Interviewer: The target is 1-deoxy-D-xylulose-5-phosphate synthase from Gammaproteobacteria.

Its sequence, possibly a single domain, is: MRYPRGNAVGVELTPLEKLPIGKGIVKRRGEKLAILNFGTLMPEAAKVAESLNATLVDMRFVKPLDEALILEMAASHEALVTVEENAIMGGAGSGVNEVLMAHRKPVPVLNIGLPDFFIPQGTQEEMRAELGLDAAGMEAKIKAWLA

The starting minibinder is: SPPKLPLNVKEIKMKVSIFLYHFYMAENTGLPKVELELALKVLERFRKKYDIKDPKIKEAMLKGFNEILEKYPSYFSEEIRELARKYLEKFLSQ

Designer: Every verdict on binding, like every structure, comes from computation rather than measurement.

Interviewer: In the first trial, would the binder swaps K15F and L31N hurt how it sticks to the target?

Designer: Yes, they're predicted to hurt. The binder's Lys15 forms salt bridges with target Glu126 and Glu130, which uncharged Phe15 gives up to rest against Met127. In a binder loop, Leu31 touches target Lys141, Ala144 and Trp145, while polar Asn31 keeps only Ala144. Either loss could matter, and the starting design remains the current lead.

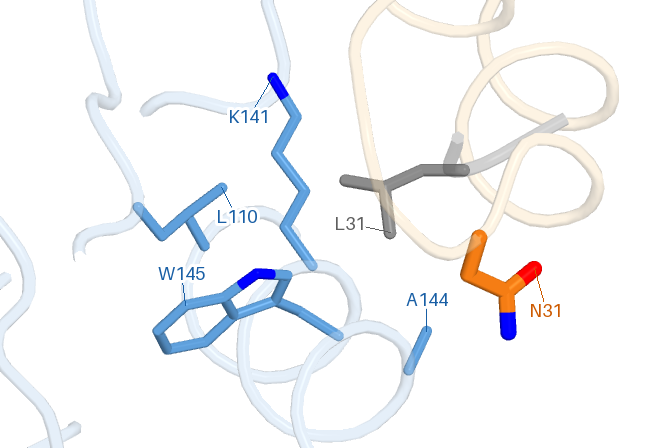
L31N near target Leu110, Lys141, Ala144 and Trp145, with the old side chain gray, the new one orange and target residues blue. Dashes in these pictures mark polar contacts in a single prediction; some don't hold up in repeat predictions, and the text doesn't count them.

Interviewer: After K15R alone, does predicted binding go down?

Designer: No, it stays level. Arginine preserves the positive charge on the binder's first helix and still pairs with target Glu130. The bridge to Glu126 disappears, suggesting that it is dispensable. The swap isn't kept.

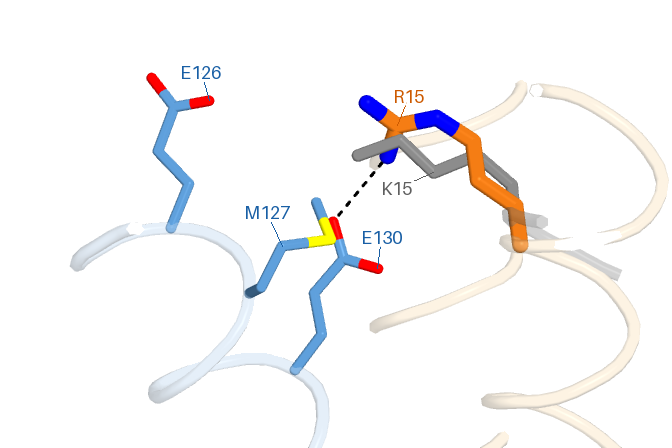
K15R beside target Glu126, Met127 and Glu130.

Interviewer: After Y75M, how well should the binder bind?

Designer: Probably about as well as before, by the prediction. At this loop position, methionine lies against target Asp116 and Phe117 just as tyrosine does, so an aromatic ring seems unnecessary. The binder retains Tyr75.

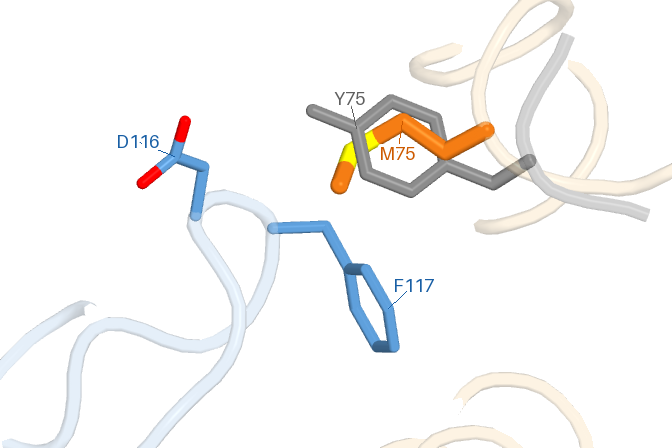
Y75M with target Asp116 and Phe117.

Interviewer: Would Y24Q with L38F be a gain or a loss?

Designer: A predicted gain. On the binder's second helix, Leu38 only grazes the target, whereas Phe38 settles against Gly132, Gly137 and Lys141. Glycines leave their backbone accessible, which may suit a broad, flat ring. Binder Leu31 and Val34 lose touch with target Lys141, and on the first helix, Gln24 maintains tyrosine's contact with target Phe117. Neither swap is tested alone, and both enter the current lead.

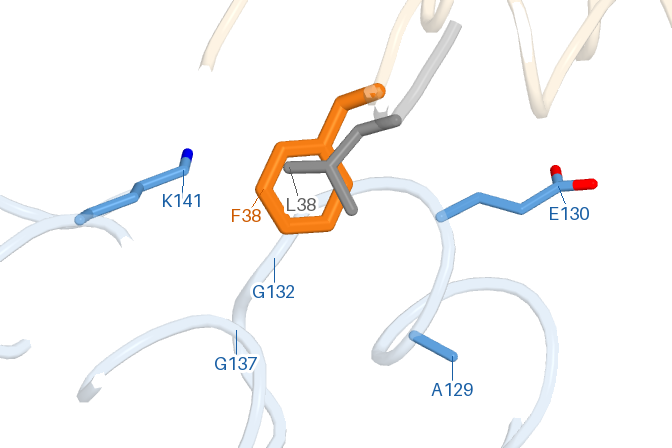
L38F among target Ala129, Glu130, Gly132, Gly137 and Lys141.

Interviewer: What's your best estimate: does M14H strengthen, weaken or preserve binding?

Designer: Preserves it, by this estimate. Met14, on the binder's first helix, touches target Phe118, Gln121 and Met127. Histidine leaves Met127, lies along Phe118 through Gln121, and hydrogen-bonds to the backbone of Ile119 and Gln121. Those bonds may only repay the cost of taking polar groups out of water. Methionine stays.

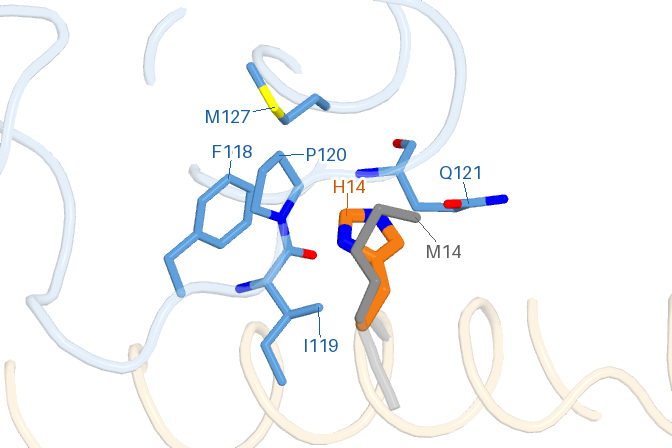
M14H alongside target Phe118, Ile119, Pro120, Gln121 and Met127.

Interviewer: Would L31V hurt the binder's hold?

Designer: No, the prediction shows no real effect. Valine is shorter than leucine but still reaches target Ala144 and Trp145, and binder Val34 regains target Lys141. A smaller hydrophobic side chain appears sufficient, though the current lead keeps leucine.

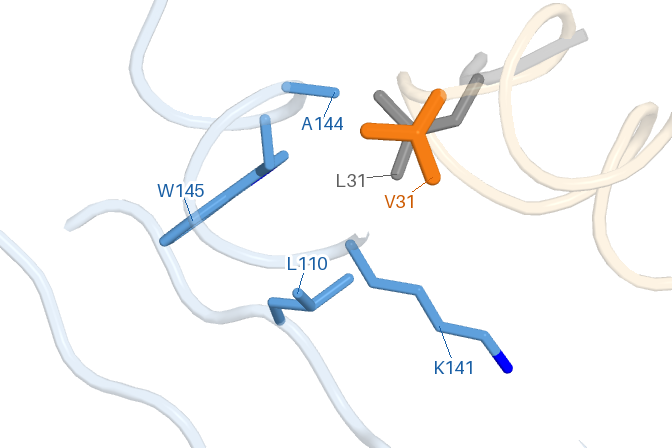
L31V near target Leu110, Lys141, Ala144 and Trp145.

Interviewer: With I18R and F38K, does predicted binding go down?

Designer: Yes, it falls sharply. Binder Ile18 normally sits against target Phe118, Glu130 and Leu131, while binder Phe38 covers the glycines beside target Lys141. Burying positive charges at these sites is plausibly costly, but the variant can't be placed reliably on the target, so there are no new contacts to interpret. Both swaps are dropped.

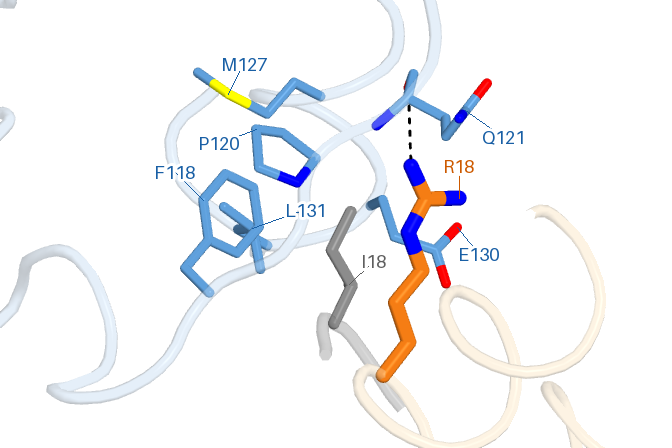
I18R with target Phe118, Met127, Glu130 and Leu131.

Interviewer: How well should it bind with L31V and Y75F together?

Designer: About as well as before, according to the prediction. Binder Val31 again touches target Ala144 and Trp145. Binder Phe75 keeps tyrosine's contacts with target Met89, Asp116 and Phe117 but, lacking the hydroxyl, loses the hydrogen bond to Asp116. That bond seems to add little. Neither swap carries forward.

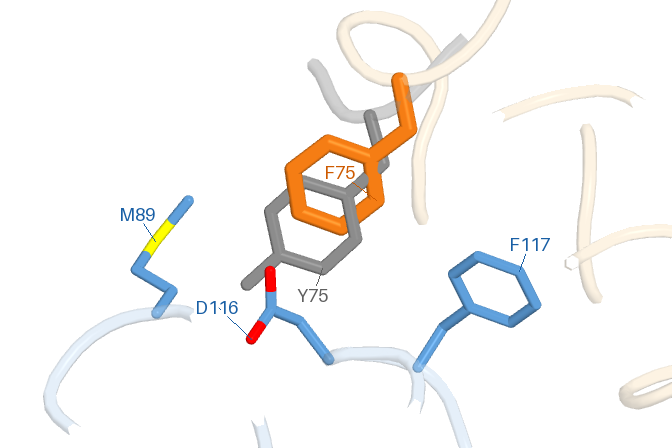
Y75F beside target Met89, Asp116 and Phe117.

Interviewer: Would M25L be a gain or a loss?

Designer: Neither one, as modelled. Met25, on the binder's first helix, rests on target Ile88, while leucine merely brushes Lys141. Binder Thr29 also parts from target Leu110. These contacts look peripheral, and the current lead is unchanged.

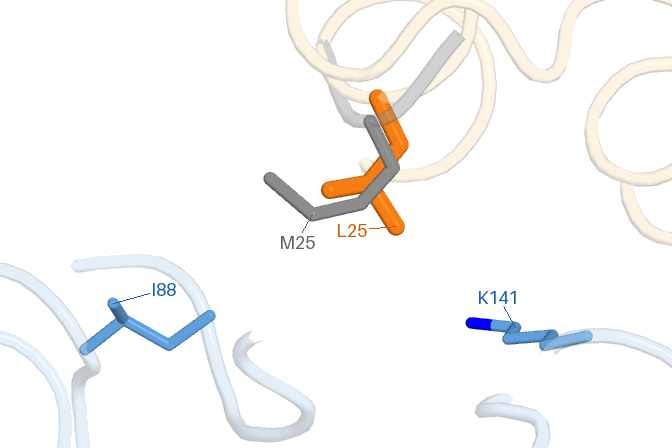
M25L with target Ile88 and Lys141.

Interviewer: Do you expect I18A with Q24I to strengthen, weaken or preserve binding?

Designer: Strengthen it, by this estimate. Binder Ala18 gives up target Phe118 and Leu131 and keeps Glu130, while Ile24 offers target Phe117 a more hydrophobic partner than glutamine. Binder Ser17 gains contact with target Phe118 and a hydrogen bond to the backbone of Ile119, though binder Lys15 and Lys49 lose their bridges to target Glu126. Perhaps the small alanine lets the first helix sit differently, but the credit belongs to the pair. Both join the current lead.

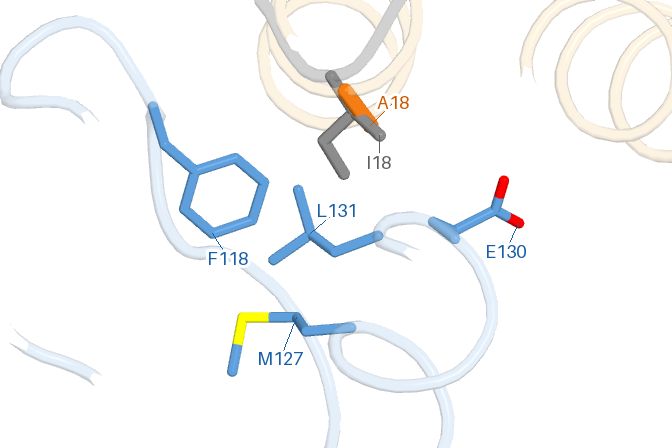
I18A near target Phe118, Met127, Glu130 and Leu131.

Interviewer: Would K15S with E35P hurt?

Designer: Yes, that's predicted to hurt. Binder Ser15 scarcely reaches target Glu130, where lysine makes a salt bridge. Binder Glu35 pairs with target Lys141, but proline makes no lasting contact and may also disturb the second helix. Losing these charge pairs is a reasonable explanation, although their shares can't be separated. Neither swap is kept.

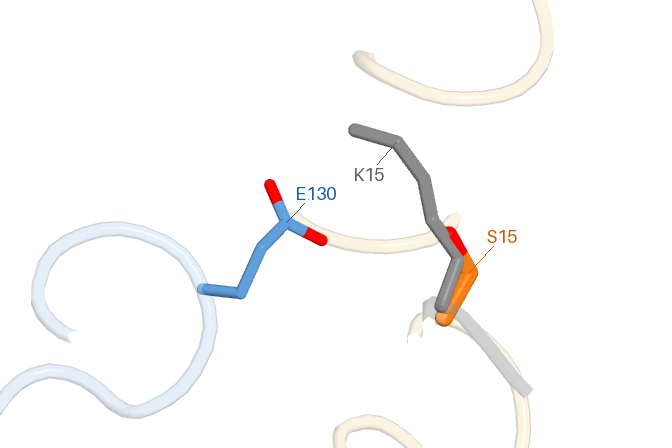
K15S beside target Glu130.

Interviewer: After M14Y and H22F, does modelled binding go down?

Designer: Yes, it goes down. Binder Tyr14 keeps most of methionine's contacts, trading target Met127 for Pro120. Further along the helix, Phe22 still touches target Leu131 but cannot reproduce histidine's hydrogen bond to the Glu130 backbone. Binder Ser17 also loses its bond to target Ile119. The missing bonds may explain the decline, and the current lead stands.

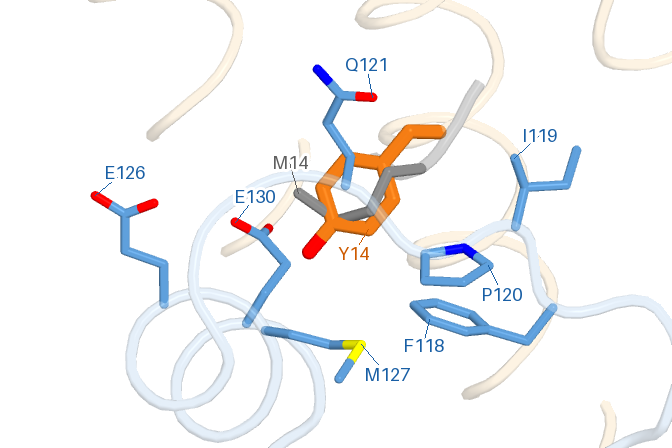
M14Y among target Phe118, Ile119, Pro120, Gln121, Met127 and Glu130.

Interviewer: After M25Q and V42K, how well should it bind?

Designer: Far less well, by the prediction. Binder Met25 only skims target Ile88 and Asn111 in the current lead, while Val42, on the second helix, lies against target Glu130. Lysine might seem a natural partner for glutamate, but it may not fit where compact valine does. No trustworthy arrangement of the complex emerges, so the cause remains open. Both swaps are discarded.

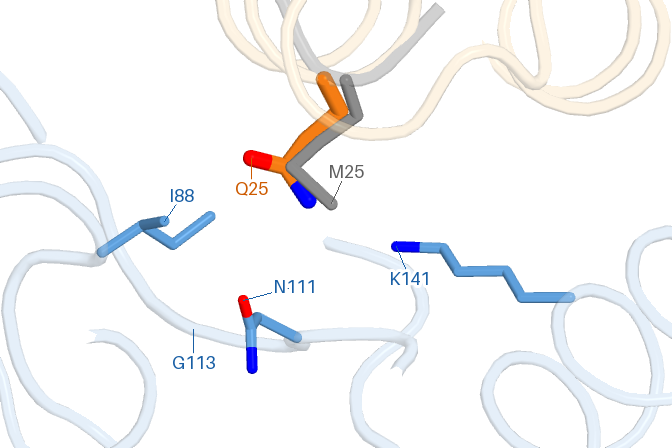
M25Q near target Ile88, Asn111, Gly113 and Lys141.

Interviewer: Would I24W be a gain or a loss?

Designer: A gain, as predicted. Binder Ile24 touches target Phe117, and tryptophan extends that contact to Pro115. Aromatic rings often stack well on proline, so the broad indole plausibly suits this patch. Binder Ser17 and Leu20 lose target Phe117, and binder Tyr75 loses a hydrogen bond to the target's Asp116 backbone. Still, this swap comes alone and earns the credit, entering the current lead.

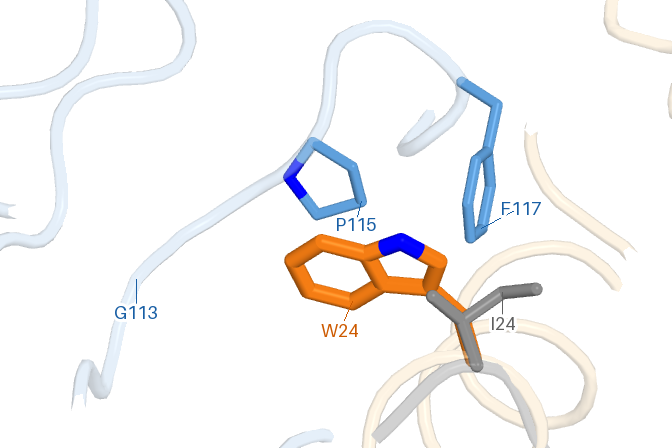
I24W with target Gly113, Pro115 and Phe117.

Interviewer: What's your estimate for Y21W with Y75F: stronger, weaker or preserved binding?

Designer: Weaker, by this estimate. Tyr21, on the binder's first helix, hydrogen-bonds to the backbone of target Gly113 and nestles among Leu114, Pro115, Phe117 and Leu131. Tryptophan also reaches Ile88 but loses the bond, and binder Trp24 comes off target Pro115. Binder Phe75 likewise leaves Pro115, picking up Met89 and Asp116. Since Y75F appears harmless in an earlier pairing, suspicion leans toward Y21W. Neither is kept.

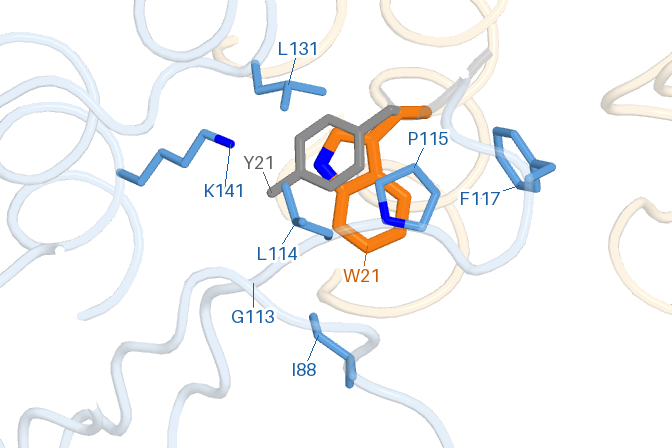
Y21W among target Ile88, Gly113, Leu114, Pro115, Phe117 and Leu131.

Interviewer: Would Y21W hurt when paired with F76I?

Designer: Yes, this pair is predicted to hurt. Here binder Trp21 keeps the hydrogen bond to target Gly113, so losing it can't explain both trials. In the binder's loop, Ile76 touches target Phe117 as phenylalanine does, but binder Trp24 loses both Pro115 and Phe117. The common thread may be a bulkier residue at 21 displacing that neighbour. The current lead stays.

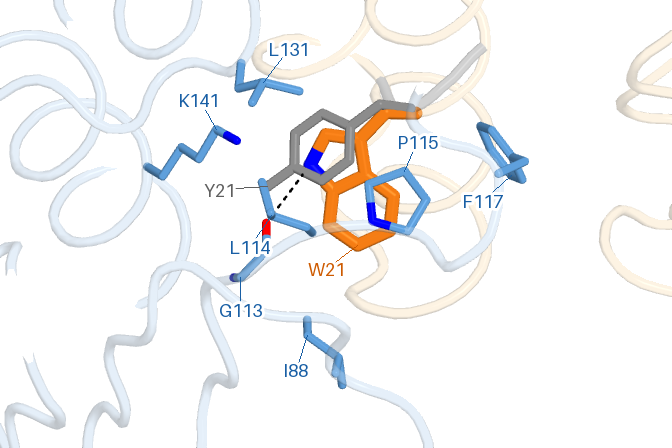
Y21W near target Ile88, Gly113, Pro115, Phe117 and Leu131.

Interviewer: With S17F and I68F, does predicted binding go down?

Designer: Yes, it drops. Binder Phe17 touches target Phe117, Phe118 and Leu131, but forfeits serine's contact and backbone hydrogen bond with Ile119. On the binder's third helix, Phe68 keeps target Phe117 and also loses Ile119, as do binder Lys13 and Met14. The added bulk seems to pry the binder away from that residue, and both swaps are left behind.

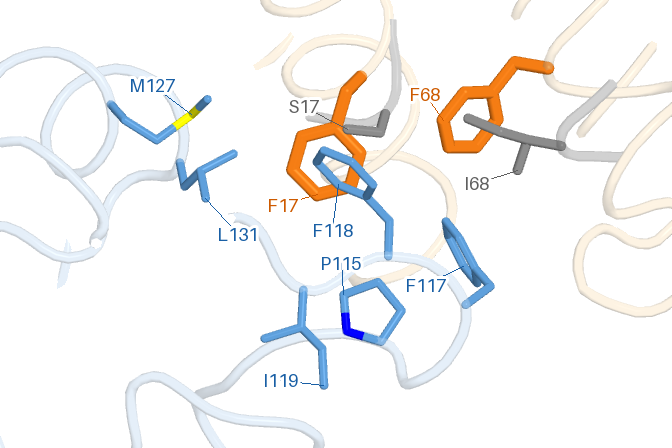
S17F and I68F with target Phe117, Phe118, Ile119 and Leu131.

Interviewer: After Y21H and R45M, how well should it bind?

Designer: Much less well, as modelled. Binder His21 retains tyrosine's hydrophobic contacts, but the shorter side chain makes no hydrogen bond to target Gly113. On the second helix, binder Met45 touches target Glu130 without arginine's salt bridge. Binder Trp24 and Tyr75 also lose target Pro115. These losses may compound, though neither swap is isolated. Neither is adopted.

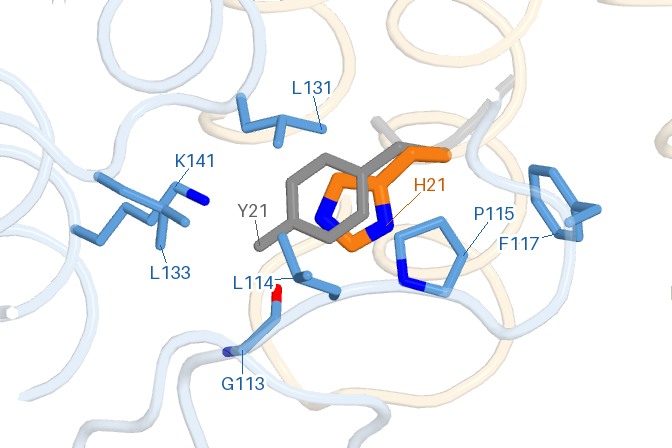
Y21H among target Gly113, Leu114, Pro115, Phe117 and Leu131.

Interviewer: Which design comes out best overall?

Designer: The one carrying I18A, Y24W and L38F relative to the start. Its predicted binding is far better, and its interface is modelled with confidence.

Its sequence is: SPPKLPLNVKEIKMKVSAFLYHFWMAENTGLPKVELEFALKVLERFRKKYDIKDPKIKEAMLKGFNEILEKYPSYFSEEIRELARKYLEKFLSQ

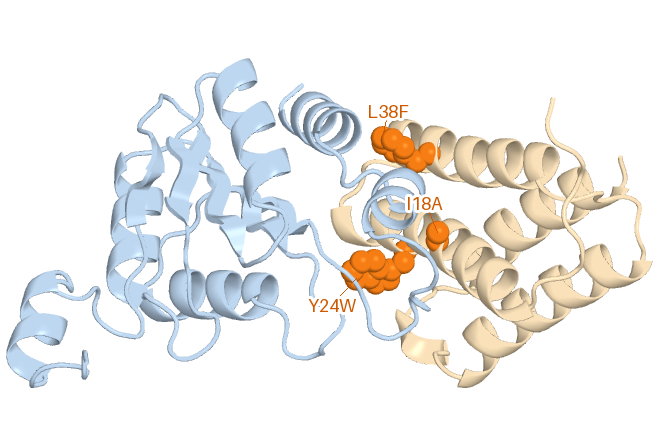
The final complex, with the target pale blue, the binder pale orange and the I18A, Y24W and L38F side chains as orange spheres.

Interviewer: What does this target want from a binder?

Designer: The predictions favor hydrophobic cover for the target loop around Pro115, Phe117 and Ile119. On the binder, Trp24 has the clearest support, with Met14, Tyr21, Ile68, Tyr72, Tyr75 and Phe76 also lining that loop. They favor small Ala18 and a flat Phe38 over the target's glycines, though each arrives with another swap.

The preferred designs also keep hydrogen bonds from binder Ser17, Tyr21 and His22 to the target backbone. Positive binder residues at 15 and 45 pair with target Glu130, and a negative one at 35 pairs with target Lys141. Binder positions 14, 25, 31 and 75 tolerate some substitutions without predicted benefit.

Judging from paired swaps, the things to avoid are extra bulk at binder positions 17, 21 and 68, positive charges at 18, 38 and 42, and changes that strip away those hydrogen bonds or salt bridges.